The target was a Cellvibrionaceae protein containing the DNA-binding domain of a methylated-DNA-[protein]-cysteine S-methyltransferase.

Target sequence: MINSHPHSHKKSEPPTEPISKEEALYLALSKIPKGKVITYGDLATLAGRPGAARWAGTMLKRLPKDTTLPWHRVINSHGTLSLREYTHRIELQRARLQEEGILFKGDKIPLSIYRW

The binder was a 126-residue nanobody, which began as: QVQLVESGGGLVQAGGSLRLSCAVSGRTVIIEVVGWFRQAPGKEREFVAGINFIGDSTYVADSAKGRFTISRDNAKNSVYLQMDSLKPEDTALYYCAAQRIKGYSGYPDPSDYDYWGQGTQVTVSS

A model of the two together, with the target as the first chain:
């Protein structure tokens, strides 16, 4: 059935507002379960931008300090917390993942067990 | 567009209880926070309680702590304010409000809320 009235009654067609690429990433990030991890490439794909792992990483860096989003559950494709991330933030990320039940093998998270 | 519809207000005796509901509709944005505010005649609007859907956390203002509980029902897209041990000073117009997802909760600041309901009156008689 084709709608021949583009201004159908106001009550029957609420206005829609497109989700931004930032909101899509935030939504994807919010869905990662406690005790699981994904890669930056996985996050980009879930946010509708396959291949945009660097963009996903940039967006995570822009999160407010008091964010409630689980940025700590995103890691690199080697299962590590990236060498560039050996800062205070890296220690916090490790601690949160350990609190969630993730068992590191040295510096690596076994992706076969914990990848969502 | 996001719409918020409050219900459950009314007249209640001091010591009684009410449950307010905020039905959240509209489809295109992700709501991170729903908060309840109230405004009594001649007073400024004040934050009562809030819930963050992402972190599954809540915050209740000191004036309501221990008496009011905020909760949600995702299946009904609704947020509830359970109000127990009501006092005459709880009499006010109660508003629900919502924040789009932005990665943090600015619970008490009205300027952080993007959408507001029309309000529901709560009157507590002594």
């Amino acid at each position: 059935m084709i709608n021949s009235h583009p201004h159908s009654h106001k009550k029957s067609e609420p206005p829609t507002e497109p989700i931004s690429k930032e909101e899509a990433l935030y939504l994807a990030l919010s869905k990662i379960p406690k005790g699981k991890v994904i890669t930056y490439g996985d996050l980009a794909t879930l946010a509708g931008r396959p291949g945009a792992a660097r963009w996903a990483g940039t967006m995570l860096k822009r999160l407010p300090k008091d964010t409630t989003l689980p940025w700590h559950r995103v890691i690199n494709s080697h299962g590590t917390l990236s060498l560039r991330e050996y800062t205070h933030r890296i220690e916090l990320q490790r601690a949160r993942l350990q609190e969630e039940g993730i068992l590191f093998k040295g510096d690596k998270i076994p992706l076969s067990i914990y990848r969502w | 567009q996001v719409q918020l519809v409050e219900s459950g207000g009314g007249l209640v005796q001091a010591g009684g209880s009410l449950r307010l509901s905020c039905a959240v509709s509209g489809r295109t944005v992700i709501i991170e926070v729903v908060g309840w505010f109230r405004q009594a005649p001649g007073k400024e609007r004040e934050f009562v309680a809030g819930i963050n859907f992402i972190g599954d956390s809540t915050y209740v203002a000191d004036s309501a702590k221990g008496r009011f509980t905020i909760s949600r029902d995702n299946a009904k897209n609704s947020v509830y304010l359970q109000m127990d041990s009501l006092k005459p000073e709880d009499t006010a117009l109660y508003y629900c409000a919502a924040q789009r997802i932005k990665g943090y909760s600015g619970y008490p600041d009205p300027s952080d809320y993007d959408y507001w309901g029309q309000g529901t009156q709560v009157t507590v008689s002594s």

The site on the target combined a helix face (E23, Y26, L27, S30) with two loop segments, one running from T16 to I19 and the other holding L63, P64 and T67 to P70. Residues are numbered sequentially along each chain, not by an antibody scheme. Every structure and every change in binding described here was predicted by computation, and none was measured.

Each mutant was compared with the incumbent, the best design up to that point. The starting nanobody had no reliable pose on the target, so its residues had no contacts to assign.

The first mutant combined I54P in the binder's CDR2 with R100P and G103S in CDR3. It ranked lower than the start, and its placement remained uncertain. Two new prolines and a lost glycine would restrict the loop backbones, but no contacts linked this to the result.

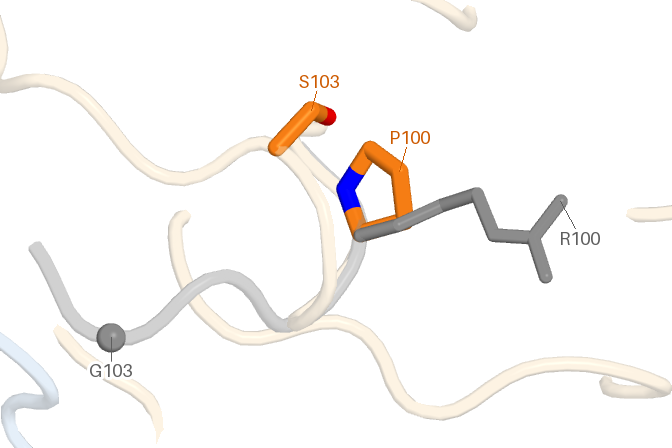
Binder mutations G103S and R100P, with no target residue near enough to draw; close-ups show old side chains in gray, new ones in orange and target residues in blue. Each close-up shows one of several predicted models, with close polar atoms joined by dashes; some don't hold up in repeat predictions, and the text doesn't count them.

R100F alone exchanged a positive CDR3 side chain for an aromatic ring. This was predicted to weaken binding. No dependable pose emerged to show why.

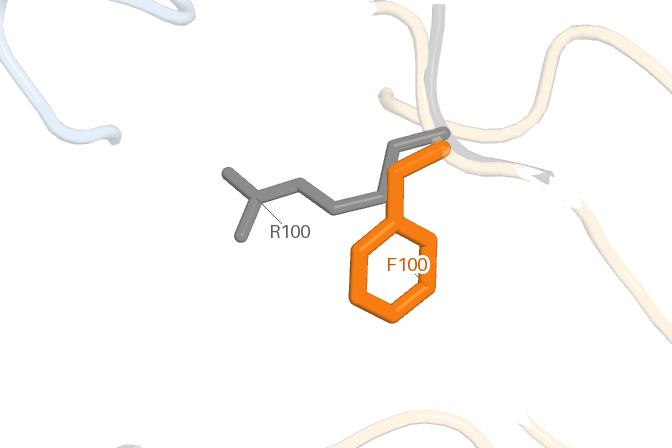
Binder mutation R100F, with no target residue within drawing range.

Next came R100Y, I101P and G103Y, which put two tyrosines and a proline into CDR3. The mutant ranked lower. It could not be placed reliably, and the three effects could not be separated.

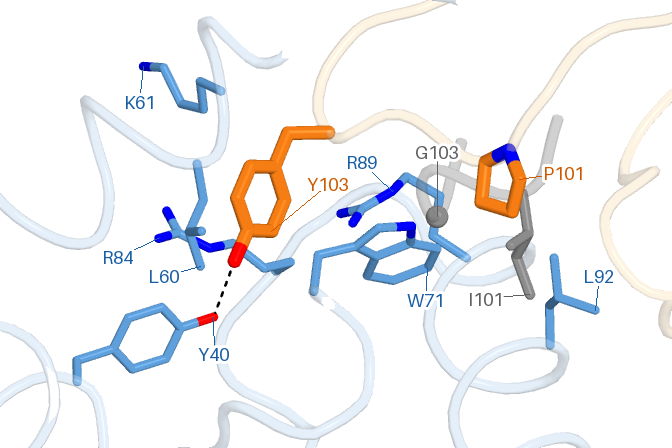
Binder mutations G103Y and I101P, with target residues including Y40, L60, K61 and W71.

Another mutant joined N52T in CDR2 to R100M and I101A, removing a charge and shortening a hydrophobic side chain. Predicted binding weakened, with the pose again too doubtful to supply a reason.

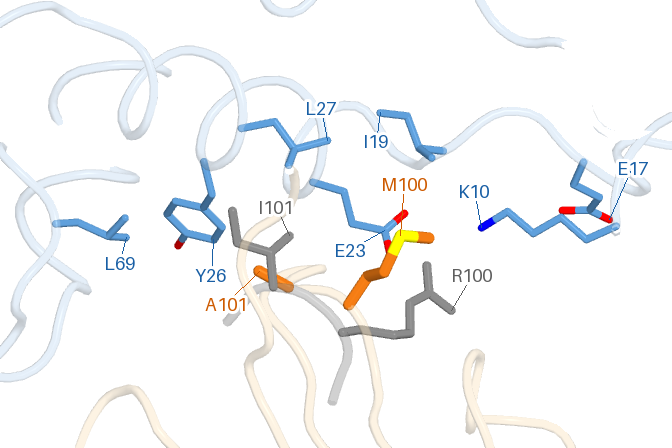
Binder mutations I101A and R100M, with target residues including E17, I19, E23, Y26 and L27.

I101W replaced a branched aliphatic side chain in CDR3 with a broad indole ring. It ranked below the incumbent. The extra surface brought no well-defined interface.

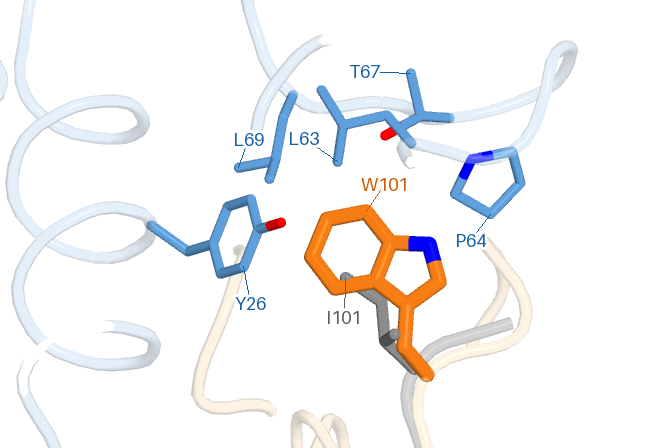
Binder mutation I101W, with target Y26, L63, P64, T67 and L69.

I101L kept the size and hydrophobicity of that side chain and moved only its branch point. This too ranked lower. Together with the tryptophan result, it suggested a preference for the shape of isoleucine, although neither mutant had a trustworthy pose.

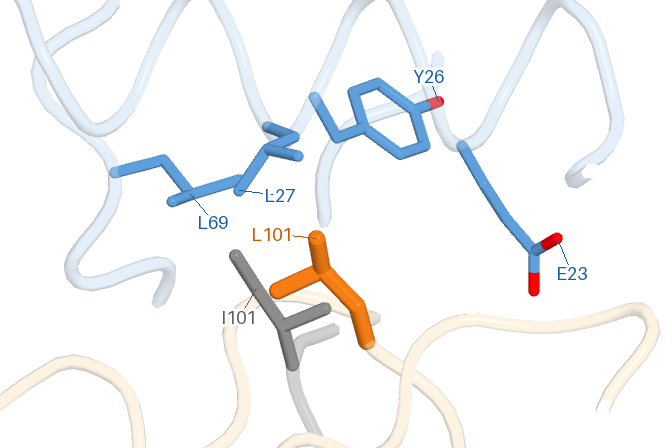
Binder mutation I101L, with target E23, Y26, L27 and L69.

T28F added a ring to CDR1, while R100N and Y104L removed a charge and a ring from CDR3. The combination was predicted to weaken binding. Its placement stayed unresolved, leaving the cause unknown, and the starting design remained the incumbent.

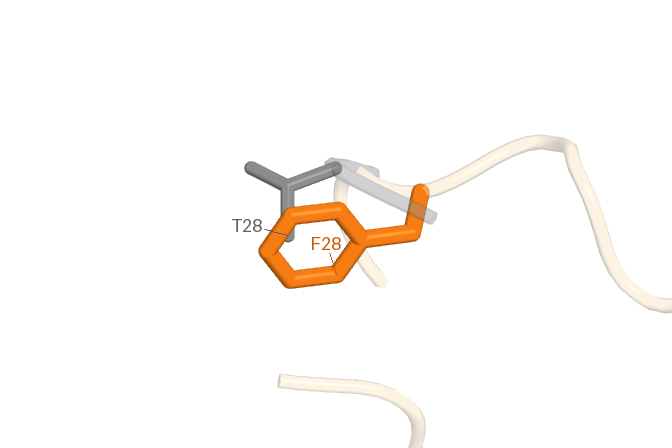
Binder mutation T28F, with no target residue close enough to appear.

V29F enlarged a small hydrophobic side chain in CDR1 to an aromatic one. The mutant ranked far higher and became the incumbent. The nanobody now had a defined pose, in which its F29 lay against target I19 and L27. The ring probably reached a nonpolar patch between loop and helix that valine covered poorly, and burying that patch may have helped settle the whole binder in one orientation.

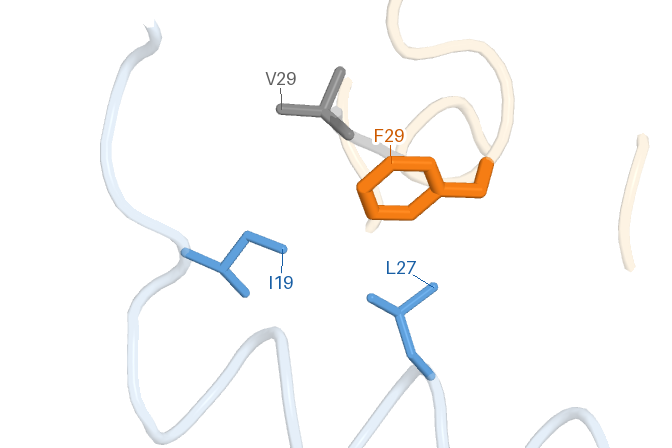
Binder mutation V29F, with target I19 and L27.

On that background, R27S shortened a CDR1 arginine that had rested on target T16 and hydrogen bonded to the backbone of target E17. The mutation was predicted to strengthen binding and was carried forward. Binder S27 hydrogen bonded to T16 and sat against E17. A small polar residue could plausibly engage this loop without the cost of ordering a long, flexible side chain.

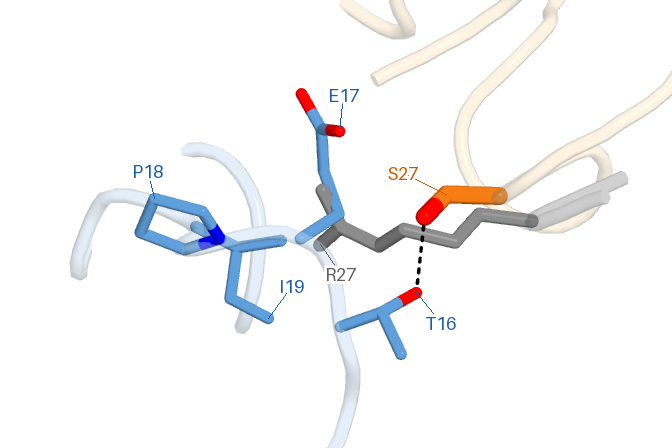
Binder mutation R27S, with target T16, E17, P18 and I19.

E32L, G55D and P108Y changed one residue in each CDR. Binder E32 had hydrogen bonded to target T68, binder G55 had only grazed it, and binder P108 had made no persistent contact. The triple mutant ranked higher, and all three mutations entered the incumbent. D55 now packed against T68, L32 merely brushed it, and Y108 had no lasting partner on the target. Binder I54 also lost its contact with target S30. Closer packing at position 55 may have outweighed these losses, but no mutation was tested alone, so the credit belonged to the set.

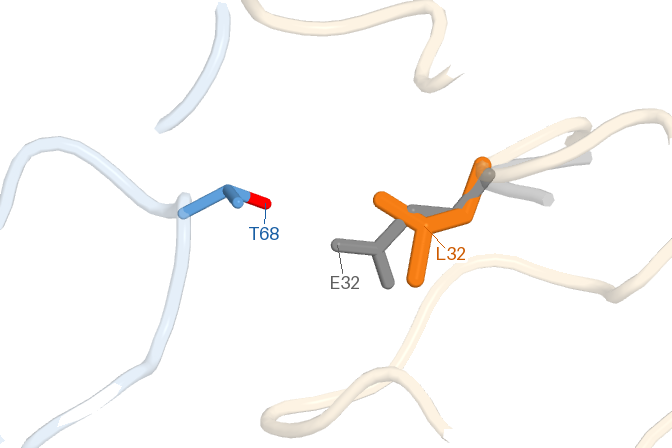
Binder mutation E32L, with target T68.

G103H added a side chain to a CDR3 glycine whose backbone had hydrogen bonded to target T67. Predicted binding weakened sharply. Yet H103 kept that bond and added packing against target Y26 and P64, so the contacts did not explain the loss. The loop may have needed a backbone shape that glycine adopts easily, or lacked room for a ring. The earlier serine and tyrosine mutants fitted that reading, though both carried other mutations.

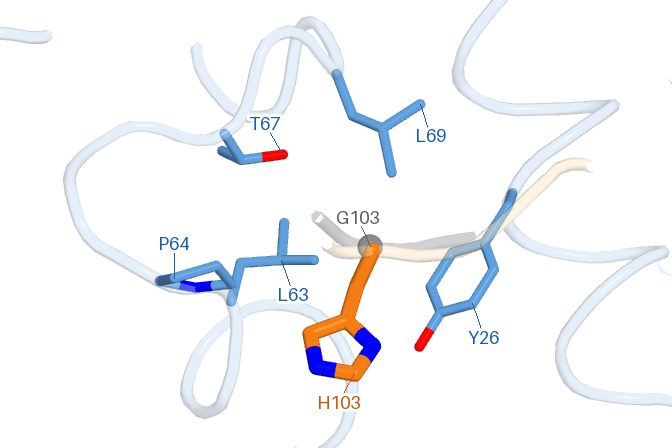
Binder mutation G103H, with target Y26, L63, P64, T67 and L69.

S27R restored the original arginine in place of a serine that, in this incumbent, lay against target E17. The reversion ranked lower. R27 leaned on target T16 instead, and target I19 traded its contact with binder I30 for one with binder F29. Serine had thus been preferred in both directions of the swap, perhaps because its small size let CDR1 sit more comfortably along the target loop.

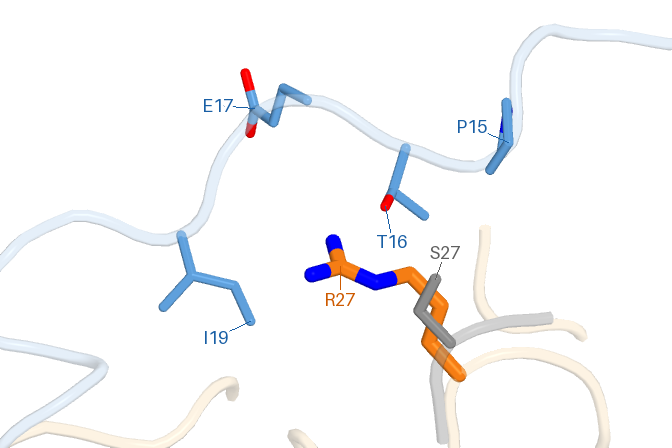
Binder mutation S27R, with target P15, T16, E17 and I19.

L32Y, D55E and Y115S were made together. Binder L32 had made glancing contact with target T68, D55 had packed against it, and Y115 in CDR3 had hydrogen bonded to target E17. This mutant ranked far lower. Y32 gained a hydrogen bond to T68 and contact with target L69, and E55 stayed on T68, but S115 no longer engaged the target. Nearby, binder N52 lost its packing on T68, and binder I54 shifted from target L69 to S30. The missing bond to E17 and the rearranged CDR2 contacts were both plausible causes, and this mutant could not distinguish them.

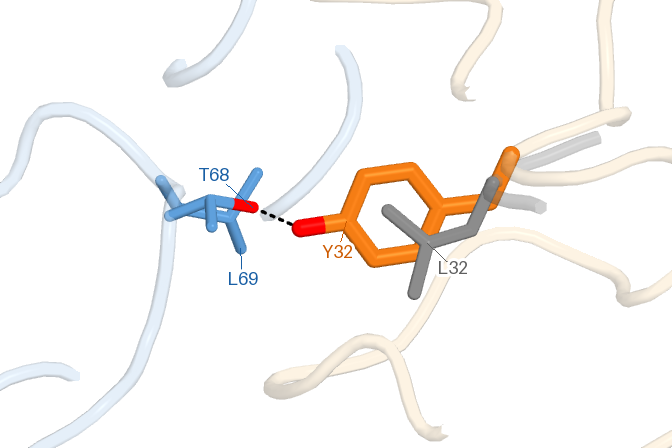
Binder mutation L32Y, with target T68 and L69.

R100S replaced a CDR3 arginine that had formed salt bridges with target E17 and E23 and a hydrogen bond to the backbone of target P18. It was predicted to weaken binding greatly, and the nanobody could no longer be placed with confidence. Serine has neither the charge nor the reach to join two carboxylates, so the arginine had probably anchored the pose. Every earlier mutant that removed it had also ranked lower.

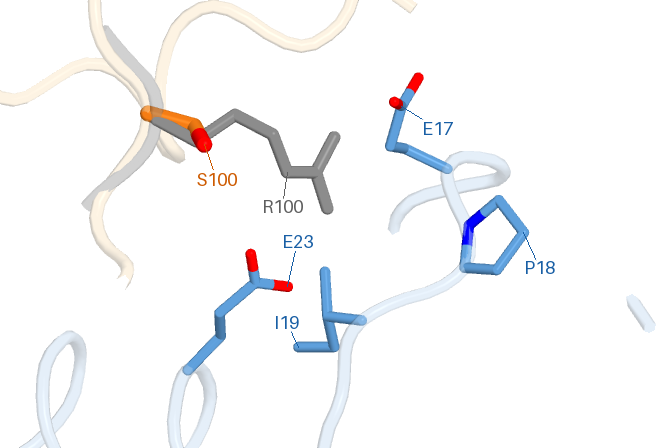
Binder mutation R100S, with target E17, P18, I19 and E23.

S27R, R100A and Y104I altered the serine lying on target E17, the arginine held by target E17, P18 and E23, and a CDR3 tyrosine that had skimmed target P64. The mutant ranked far below the incumbent and had no reliable pose. Given the R100S result, losing R100 may have been enough, although the other mutations could have contributed. An arginine at binder position 27 did not make up for it.

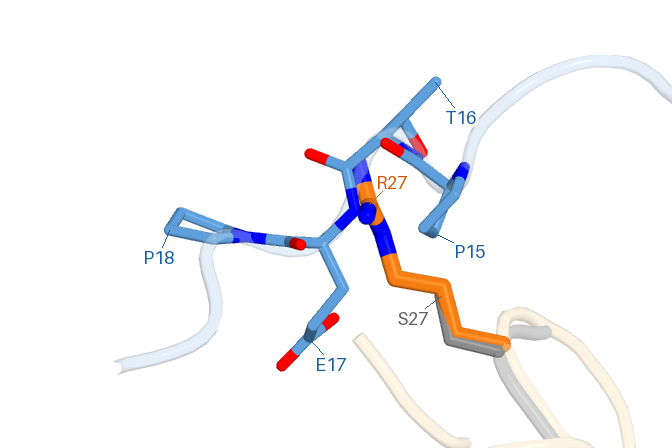
Binder mutation S27R, with target P15, T16, E17 and P18.

The best design overall carried R27S, V29F, E32L, G55D and P108Y. It ranked far higher than the start, and its interface was predicted with confidence.

Final sequence: QVQLVESGGGLVQAGGSLRLSCAVSGSTFIILVVGWFRQAPGKEREFVAGINFIDDSTYVADSAKGRFTISRDNAKNSVYLQMDSLKPEDTALYYCAAQRIKGYSGYYDPSDYDYWGQGTQVTVSS

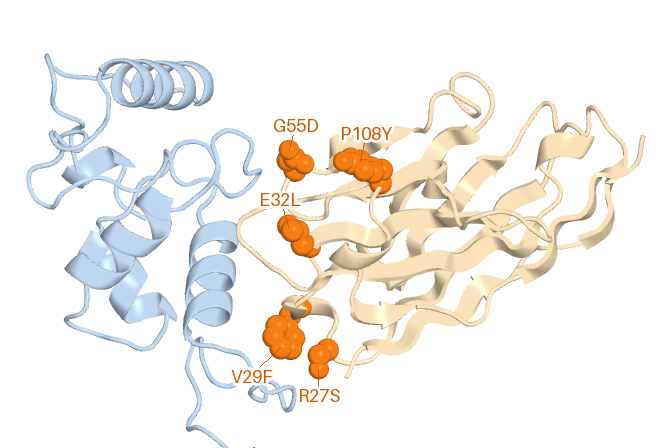
The final complex, with the target in pale blue, the binder in pale orange and side chains that differ from the start as orange spheres.

Against this target, the predictions favored a long, positive side chain between E17 and E23, supplied by binder R100. Binder Y115 and the backbone of Q1 added hydrogen bonds to E17. Beside this polar anchor they favored hydrophobic cover for the helix and the adjoining loop: an aromatic F29 on target L27, I30 on target I19, E23 and L27, and I101 on target E23, Y26 and L27. At binder position 27, a small polar serine was preferred to arginine.

The target's other loop was held by CDR2 and the CDR3 backbone. Binder N52 hydrogen bonded to target T68, hydrophobic I54 covered T68 and L69, D55 rested on T68, and G103 bonded to T67. Support for L32, D55 and Y108 applied only to the three together. The predictions argued against removing R100, putting a bulky side chain at 103 and, less directly, lengthening residues 32 and 55 while shortening 115. They also disfavored leucine or tryptophan at 101, although those were tested only before the binder had a defined pose.